Ranking nanobody variants against ribosomal protein bS6

The target is the bacterial small ribosomal subunit protein bS6: MDSKAYEILYIILPNFSEEQRGKISDVVQAAITEKGGSILEFQDLGLKDFAMELRKEKQGHYHLCRFMATNDQLTNLHERLAVTEDIFRFMIVTLDSVLTKSELAEKVK

The starting nanobody, numbered sequentially rather than by an antibody scheme, is: QLQLVESGGGLVQAGGSMRLSCAASRNIIGYVMGWHRQAPGKQRELVAKIVGSTPTYADSVKGRFTISRDNTKNTVYLQMNSLKVEDTAVYYCAAFASVKGPDYWGQGTQVTVSS

Folding the sequences together gives this model.
């Protein structure tokens, strides 16, 4: 079992409509699952102010997705998102550095 | 450019089945693929989409229609069972990989369900 648990936080600027944000989130989830990754949880965290202005922007829609992926699947996601203009910022972190291999395999199910 | 060509439409009796195919001109990995339909005098509506490996359906077709994809053949399918007269429409294959990039559409295939 080579899958690990990850969390991605991604920000979409407010000039995108609700329909457009849905399409962007579809693309993120497709990028995770298209080569075998699994979605564990998705949350729309809503519109939030940035603590400071970023690239002349003051607010964004925050989204959180927890997922299982192998290293190759994570690389595919990162490469896909690095070239898109739809996402203002994203961050991916490993969730469970202390989980045993057995616990990770259970979460993949 | 991604080109999409639908096939498999035609005339079918109510209660019957039909399978639509959408052939893509290149690799469809990375695209969200879907089927839309437009009945006469109505707006085009989403019927089904497949997000990576996860299908989603409009309520009106749940349990009757199945979307699938074969990435090795660059093809998306719509299996339509228990067809009803109200399923009569032009069916369009659609694809996108970003919001700021273009959406791609086929030319459509007519499905006519007779009573």
């Amino acid at each position: 079992m080579d899958s690990k648990a990850y969390e991605i936080l991604y920000i979409i600027l407010p000039n995108f409509s609700e329909e457009q944000r849905g399409k962007i989130s579809d693309v993120v989830q497709a990028a995770i699952t298209e080569k075998g990754g699994s979605i564990l949880e998705f949350q729309d965290l809503g519109l939030k102010d940035f603590a400071m202005e970023l690239r002349k922007e003051k607010q964004g829609h925050y989204h959180l997705c927890r997922f299982m992926a192998t290293n190759d699947q994570l690389t595919n996601l990162h490469e896909r998102l690095a070239v898109t203009e739809d996402i203002f910022r994203f961050m991916i972190v490993t969730l469970d550095s202390v989980l045993t291999k057995s616990e990770l395999a259970e979460k993949v199910k | 450019q991604l080109q999409l060509v639908e096939s498999g439409g035609g005339l079918v009796q109510a209660g019957g089945s039909m399978r639509l195919s959408c052939a893509a001109s290149r690799n469809i990995i990375g695209y969200v693929m879907g089927w839309h339909r437009q009945a006469p005098g109505k707006q085009r509506e989403l019927v089904a989409k497949i997000v990576g490996s996860t299908p989603t359906y409009a309520d009106s077709v749940k349990g009757r229609f199945t979307i699938s994809r074969d990435n090795t053949k660059n093809t998306v399918y719509l299996q339509m069972n228990s067809l009803k007269v109200e399923d009569t429409a032009v069916y369009y294959c659609a694809a996108f990989a970003s919001v700021k990039g273009p959406d791609y559409w086929g030319q459509g295939t007519q499905v006519t369900v007779s009573s």

All structures and outcomes here are computed predictions, and none has been measured in the lab.

1. What does G52M do in CDR2? The binder's Gly52 just grazes Ala30, Thr33 and Glu34 on a target helix. The variant comes out far behind in the prediction, so the starting design remains the incumbent, the best so far. No reliable binding pose emerges, perhaps because methionine needs room that the helix does not leave.

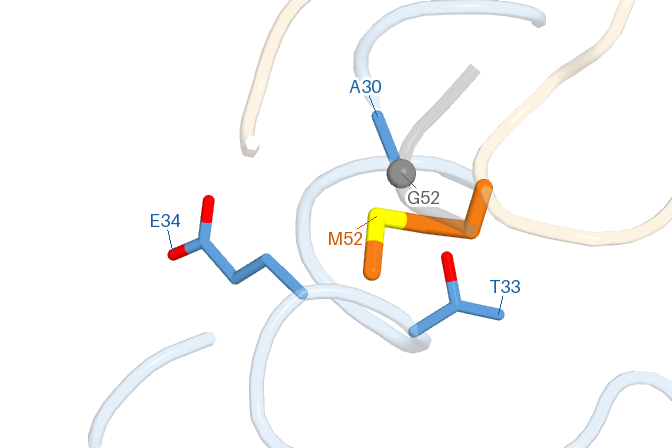
G52M beside target Ala30, Thr33 and Glu34, with the old side chain gray, the new one orange and target residues blue. Here and below, any dashes link polar atoms that lie close in one sampled model; only those that persist from model to model count as bonds in the text.

2. How does K100L fare in CDR3? Lys100 rests against target Phe16 and Glu85, and hydrogen-bonds to the Glu85 backbone and, through its own backbone, to Asp86. The substitution is expected to hurt. The variant cannot be placed confidently, and uncharged leucine probably suits this acidic loop less than lysine does.

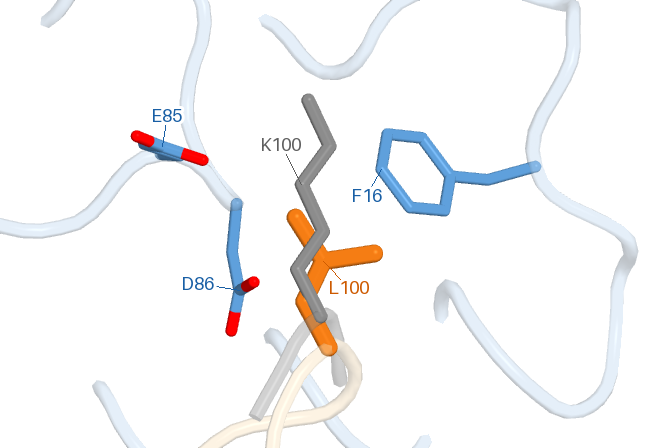
K100L with target Phe16, Glu85 and Asp86.

3. What about I29K in CDR1, where isoleucine brushes target Glu34? It is predicted to be deleterious. Lysine might seem a natural partner for glutamate, but the modelled complex is too uncertain to show such a pairing or explain the result.

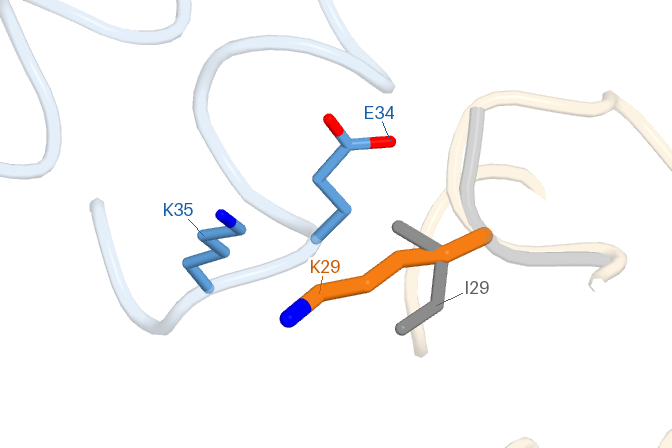
I29K laid onto the earlier design's pose, near target Glu34 and Lys35.

4. How does V32K compare? The binder's Val32 sits against target Asp26 and Val27. This variant falls far behind in the prediction. It has no dependable pose, possibly because a long, charged side chain fits poorly where a compact hydrophobic one meets the helix.

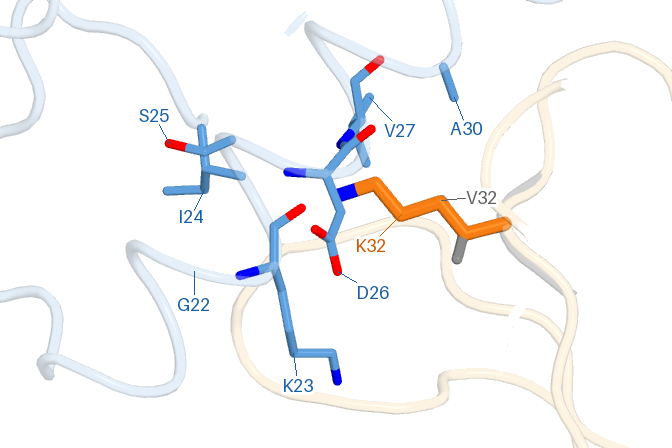
V32K laid onto the earlier design's pose, with target residues including Lys23, Asp26 and Val27.

5. What follows from A97R in CDR3, where alanine scarcely reaches target Val27? The substitution is predicted to be beneficial and is carried forward. Arg97 forms a salt bridge with target Glu34, lies against Arg80 and hydrogen-bonds to it through the binder's backbone. These gains plausibly outweigh the repulsion between the arginines. Other contacts shift too: binder Ile29 settles against Glu34, while Ser53 loses its backbone hydrogen bond to target Thr33.

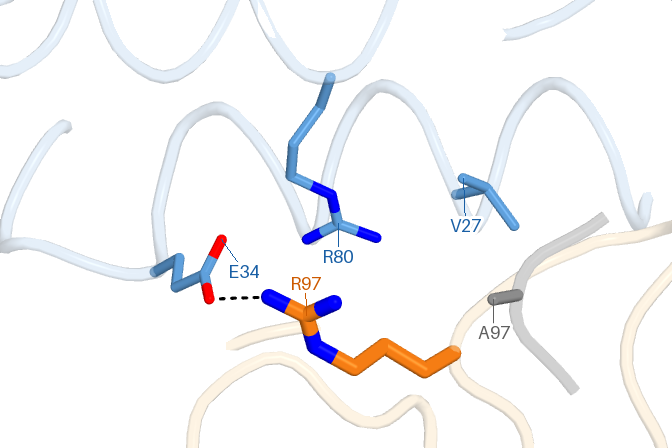
A97R with target Val27, Glu34 and Arg80.

6. What do V51I and R97Y do together? Val51 in CDR2 contacts target Asp26, Gln29 and Ala30, while Arg97 engages Glu34 and Arg80. The pair comes out ahead in the prediction, making a new incumbent. Ile51 covers the same residues, and Tyr97 keeps the Arg80 contacts while hydrogen-bonding to Glu34. Fuller packing or relief of charge repulsion could contribute, but neither substitution can be credited alone.

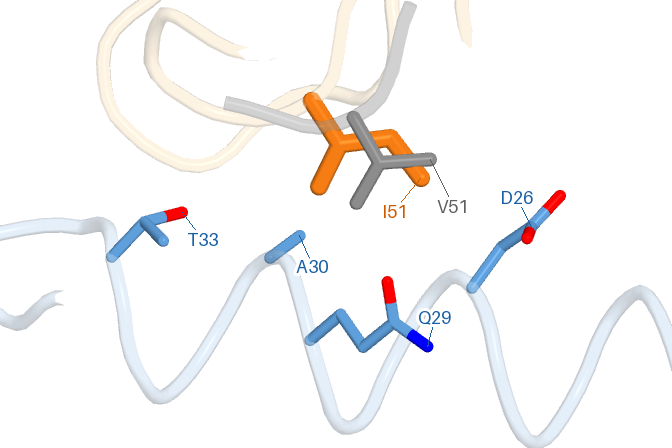
V51I with target Asp26, Gln29, Ala30 and Thr33.

7. Where does K100F rank? In the incumbent, Lys100 forms salt bridges with target Glu85 and Asp86. The prediction puts this variant behind. Phenylalanine still touches Asp86 but cannot pair with either charge, which is the likely cost. Binder Val99 also loses a backbone hydrogen bond to target Lys23.

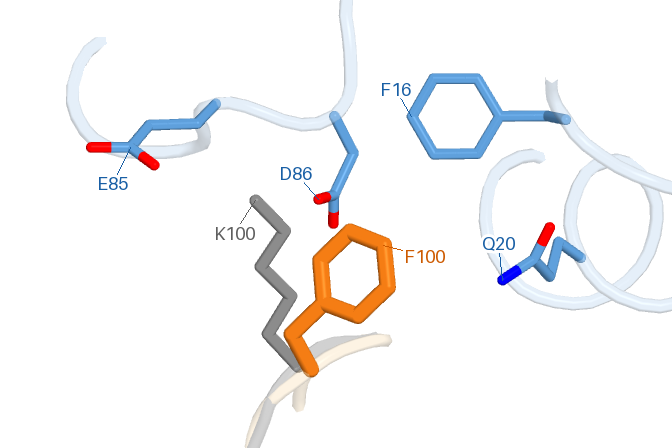
K100F with target Phe16, Gln20, Glu85 and Asp86.

8. What is the effect of V99T in CDR3? Val99 lies against target Lys23, Ile24, Val27 and Asp86, and its backbone hydrogen-bonds to Lys23. The change is expected to help, and it is kept. Thr99 retains the Ile24 and Val27 contacts and hydrogen-bonds to Asp86. A residue less hydrophobic than valine may suit this partly charged spot.

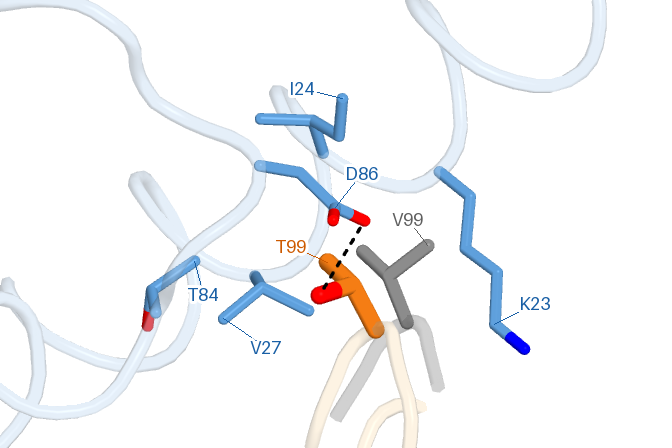
V99T with target Lys23, Ile24, Val27, Thr84 and Asp86.

9. What happens with I51N, where isoleucine covers target Asp26, Gln29 and Ala30? The substitution is predicted to be strongly deleterious. Asparagine touches Ala30 and hydrogen-bonds to the Asp26 backbone, but the Gln29 contact goes, and binder Tyr97 loses its hold on Glu34. A polar bond seems a poor exchange for hydrophobic packing here.

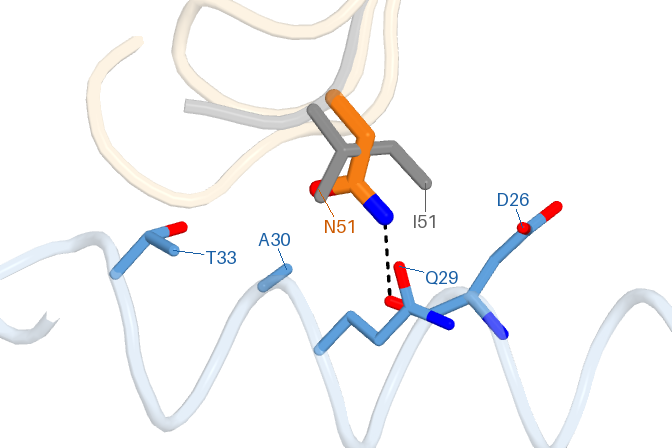
I51N with target Asp26, Gln29, Ala30 and Thr33.

10. How does I29A turn out, with Ile29 now resting against target Glu34? It comes out ahead in the prediction and joins the incumbent. Alanine only skims Glu34, so the contacts do not explain the gain. A small residue may simply let CDR1 sit more comfortably.

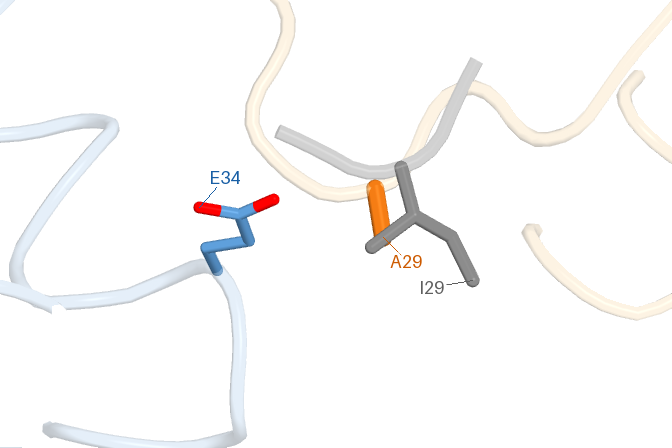
I29A beside target Glu34.

11. What does G30N do next door? The backbone of binder Gly30 hydrogen-bonds to target Arg80. This substitution is expected to hurt badly. Asn30 leans on Glu34, while the Arg80 bond and Tyr97's hydrogen bond to Glu34 both disappear. Glycine may allow a close approach or backbone shape that asparagine cannot match.

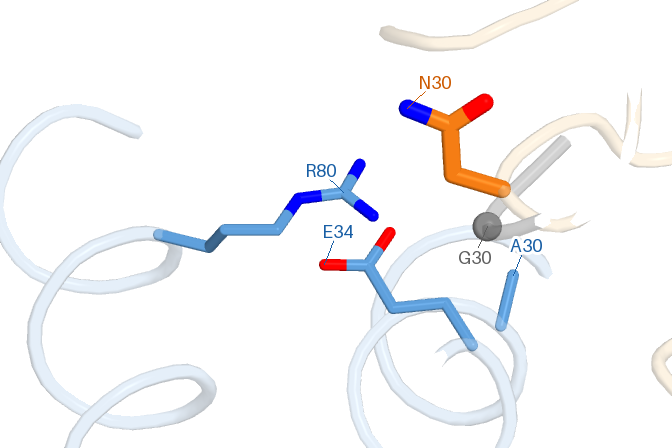
G30N with target Ala30, Glu34 and Arg80.

12. What about T99A? Thr99 touches target Ile24 and Val27 and hydrogen-bonds to Asp86. The change is predicted to be neutral, so threonine stays. Alanine contacts Lys23 and Ile24, with a backbone hydrogen bond to Lys23. Threonine's bond to Asp86 therefore appears dispensable.

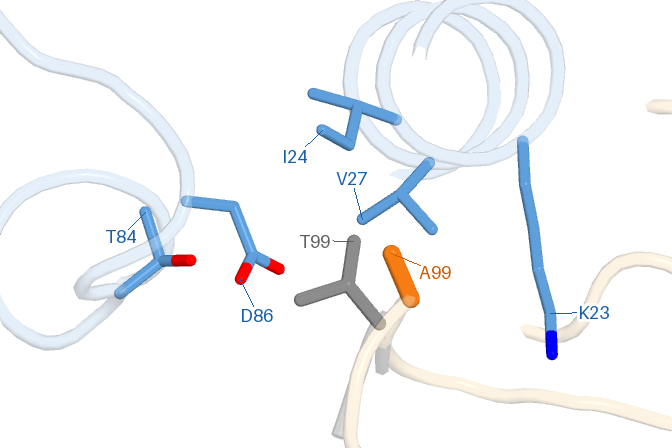
T99A with target Lys23, Ile24, Val27, Thr84 and Asp86.

13. How do K49D and I51S fare together in CDR2? Lys49 forms a salt bridge with target Asp26, and Ile51 covers Asp26, Gln29 and Ala30. The prediction leaves this variant far behind, with no trustworthy pose. Aspartate could repel Asp26 and serine offers little hydrophobic surface, but their effects cannot be separated.

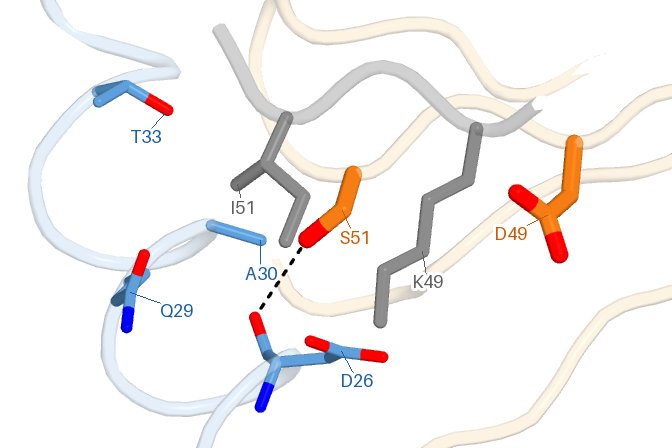
K49D and I51S with target Asp26, Gln29, Ala30 and Thr33.

14. What of I51T combined with Y97F? Ile51 sits on that same helical patch, while Tyr97 contacts and hydrogen-bonds to target Glu34 and Arg80. Together they are predicted to be highly deleterious. The complex cannot be modelled confidently. Threonine is smaller and more polar than isoleucine, and phenylalanine lacks a hydroxyl for Glu34, so either or both could be responsible.

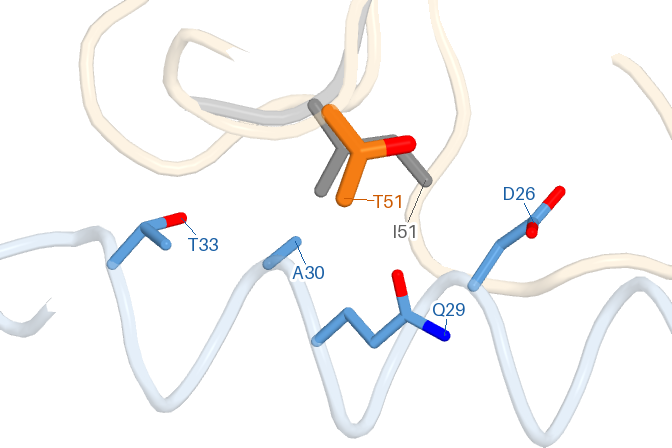
I51T laid onto the earlier design's pose, with target Asp26, Gln29, Ala30 and Thr33.

15. What does G101R do at a CDR3 position with no consistent target contact? It is expected to hurt. Arginine finds no steady partner either. Binder Lys100 shifts its packing from Asp86 to Glu85, Tyr97 loses its Glu34 hydrogen bond, and Thr99 leaves Val27, suggesting an indirect effect on loop shape.

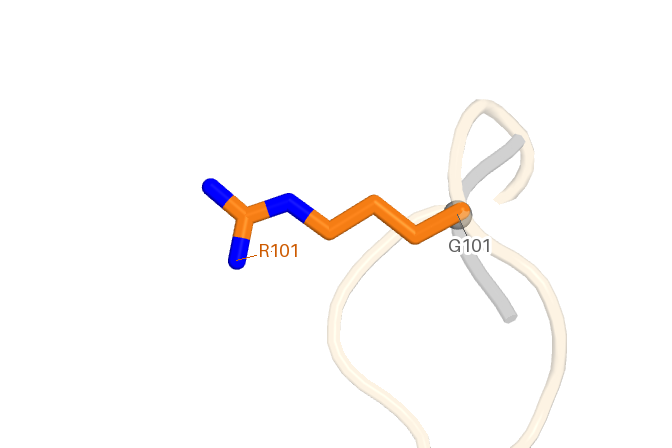
G101R, with no target residue close enough to be drawn.

16. How does A29Y compare, where alanine lightly touches target Glu34? The variant comes out far behind in the prediction. Tyrosine makes just as little contact, so the interface offers no direct explanation. With alanine ahead of isoleucine, and isoleucine ahead of lysine, the position appears to prefer a small side chain.

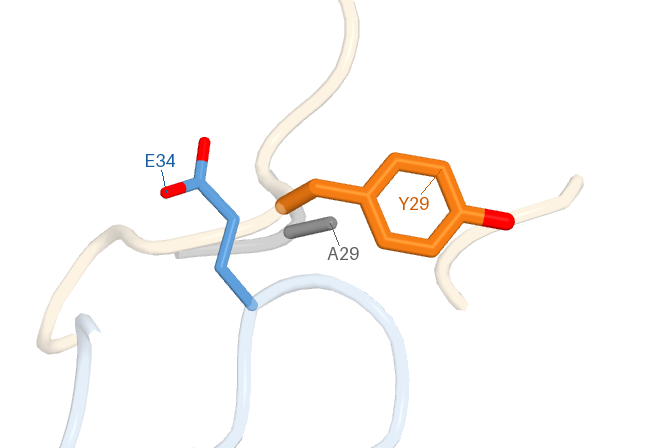
A29Y beside target Glu34.

17. What comes of K100R, where lysine pairs with target Glu85 and Asp86? The prediction puts it about level with the incumbent, which keeps lysine. Arginine preserves both salt bridges and lies against both residues. Given the leucine and phenylalanine results, positive charge looks like the important feature.

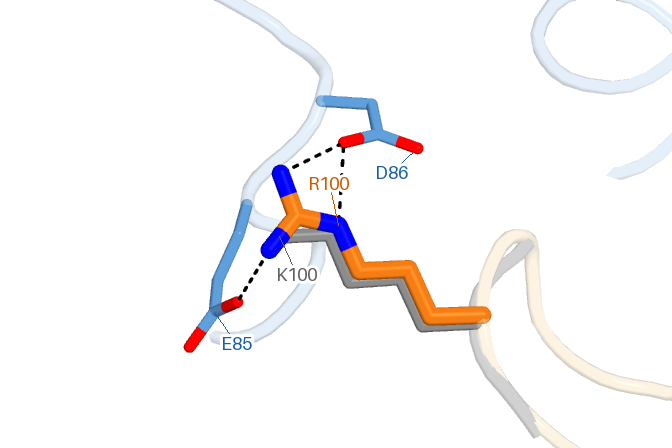
K100R with target Glu85 and Asp86.

18. What does T99R do, replacing the threonine that meets target Ile24, Val27 and Asp86? It is predicted to be neutral and is not carried forward. Arginine reaches Phe16, Gln20, Lys23 and Ile24 and forms a salt bridge with Asp86, while binder Lys100 loses its packing there. The gains and losses may cancel at this tolerant position.

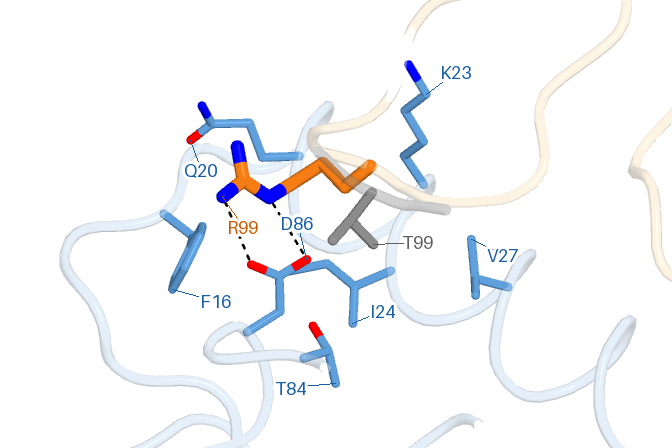
T99R with target residues including Phe16, Gln20, Lys23, Ile24 and Asp86.

The best design overall is variant 10, which carries I29A, V51I, A97Y and V99T. It comes out far ahead of the start in the prediction, with a confidently modelled interface. Its sequence is: QLQLVESGGGLVQAGGSMRLSCAASRNIAGYVMGWHRQAPGKQRELVAKIIGSTPTYADSVKGRFTISRDNTKNTVYLQMNSLKVEDTAVYYCAAFYSTKGPDYWGQGTQVTVSS

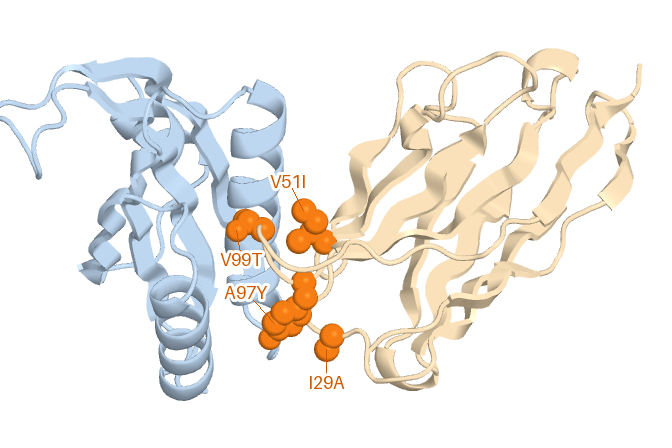
The final complex, with the target pale blue, the binder pale orange and side chains that differ from the start as orange spheres.

For this target, the predictions favor hydrophobic packing along the helix from Lys23 to Glu34, supported by complementary charges. Binder Val32, Ile51 and Phe96 together cover target Lys23, Asp26, Val27, Gln29 and Ala30. Binder Lys49 pairs with Asp26, Asp103 pairs with Lys23, and either lysine or arginine at position 100 meets the acidic Glu85 and Asp86. Binder Tyr97 spans target Glu34 and Arg80 with packing and hydrogen bonds, while position 99 accepts threonine, alanine or arginine about equally.

The predictions also favor keeping the binder small at position 29 and retaining its glycines at 30, 52 and 101. They argue against lysine at 32, a smaller polar residue at 51 and a hydrophobic replacement for the positive charge at 100.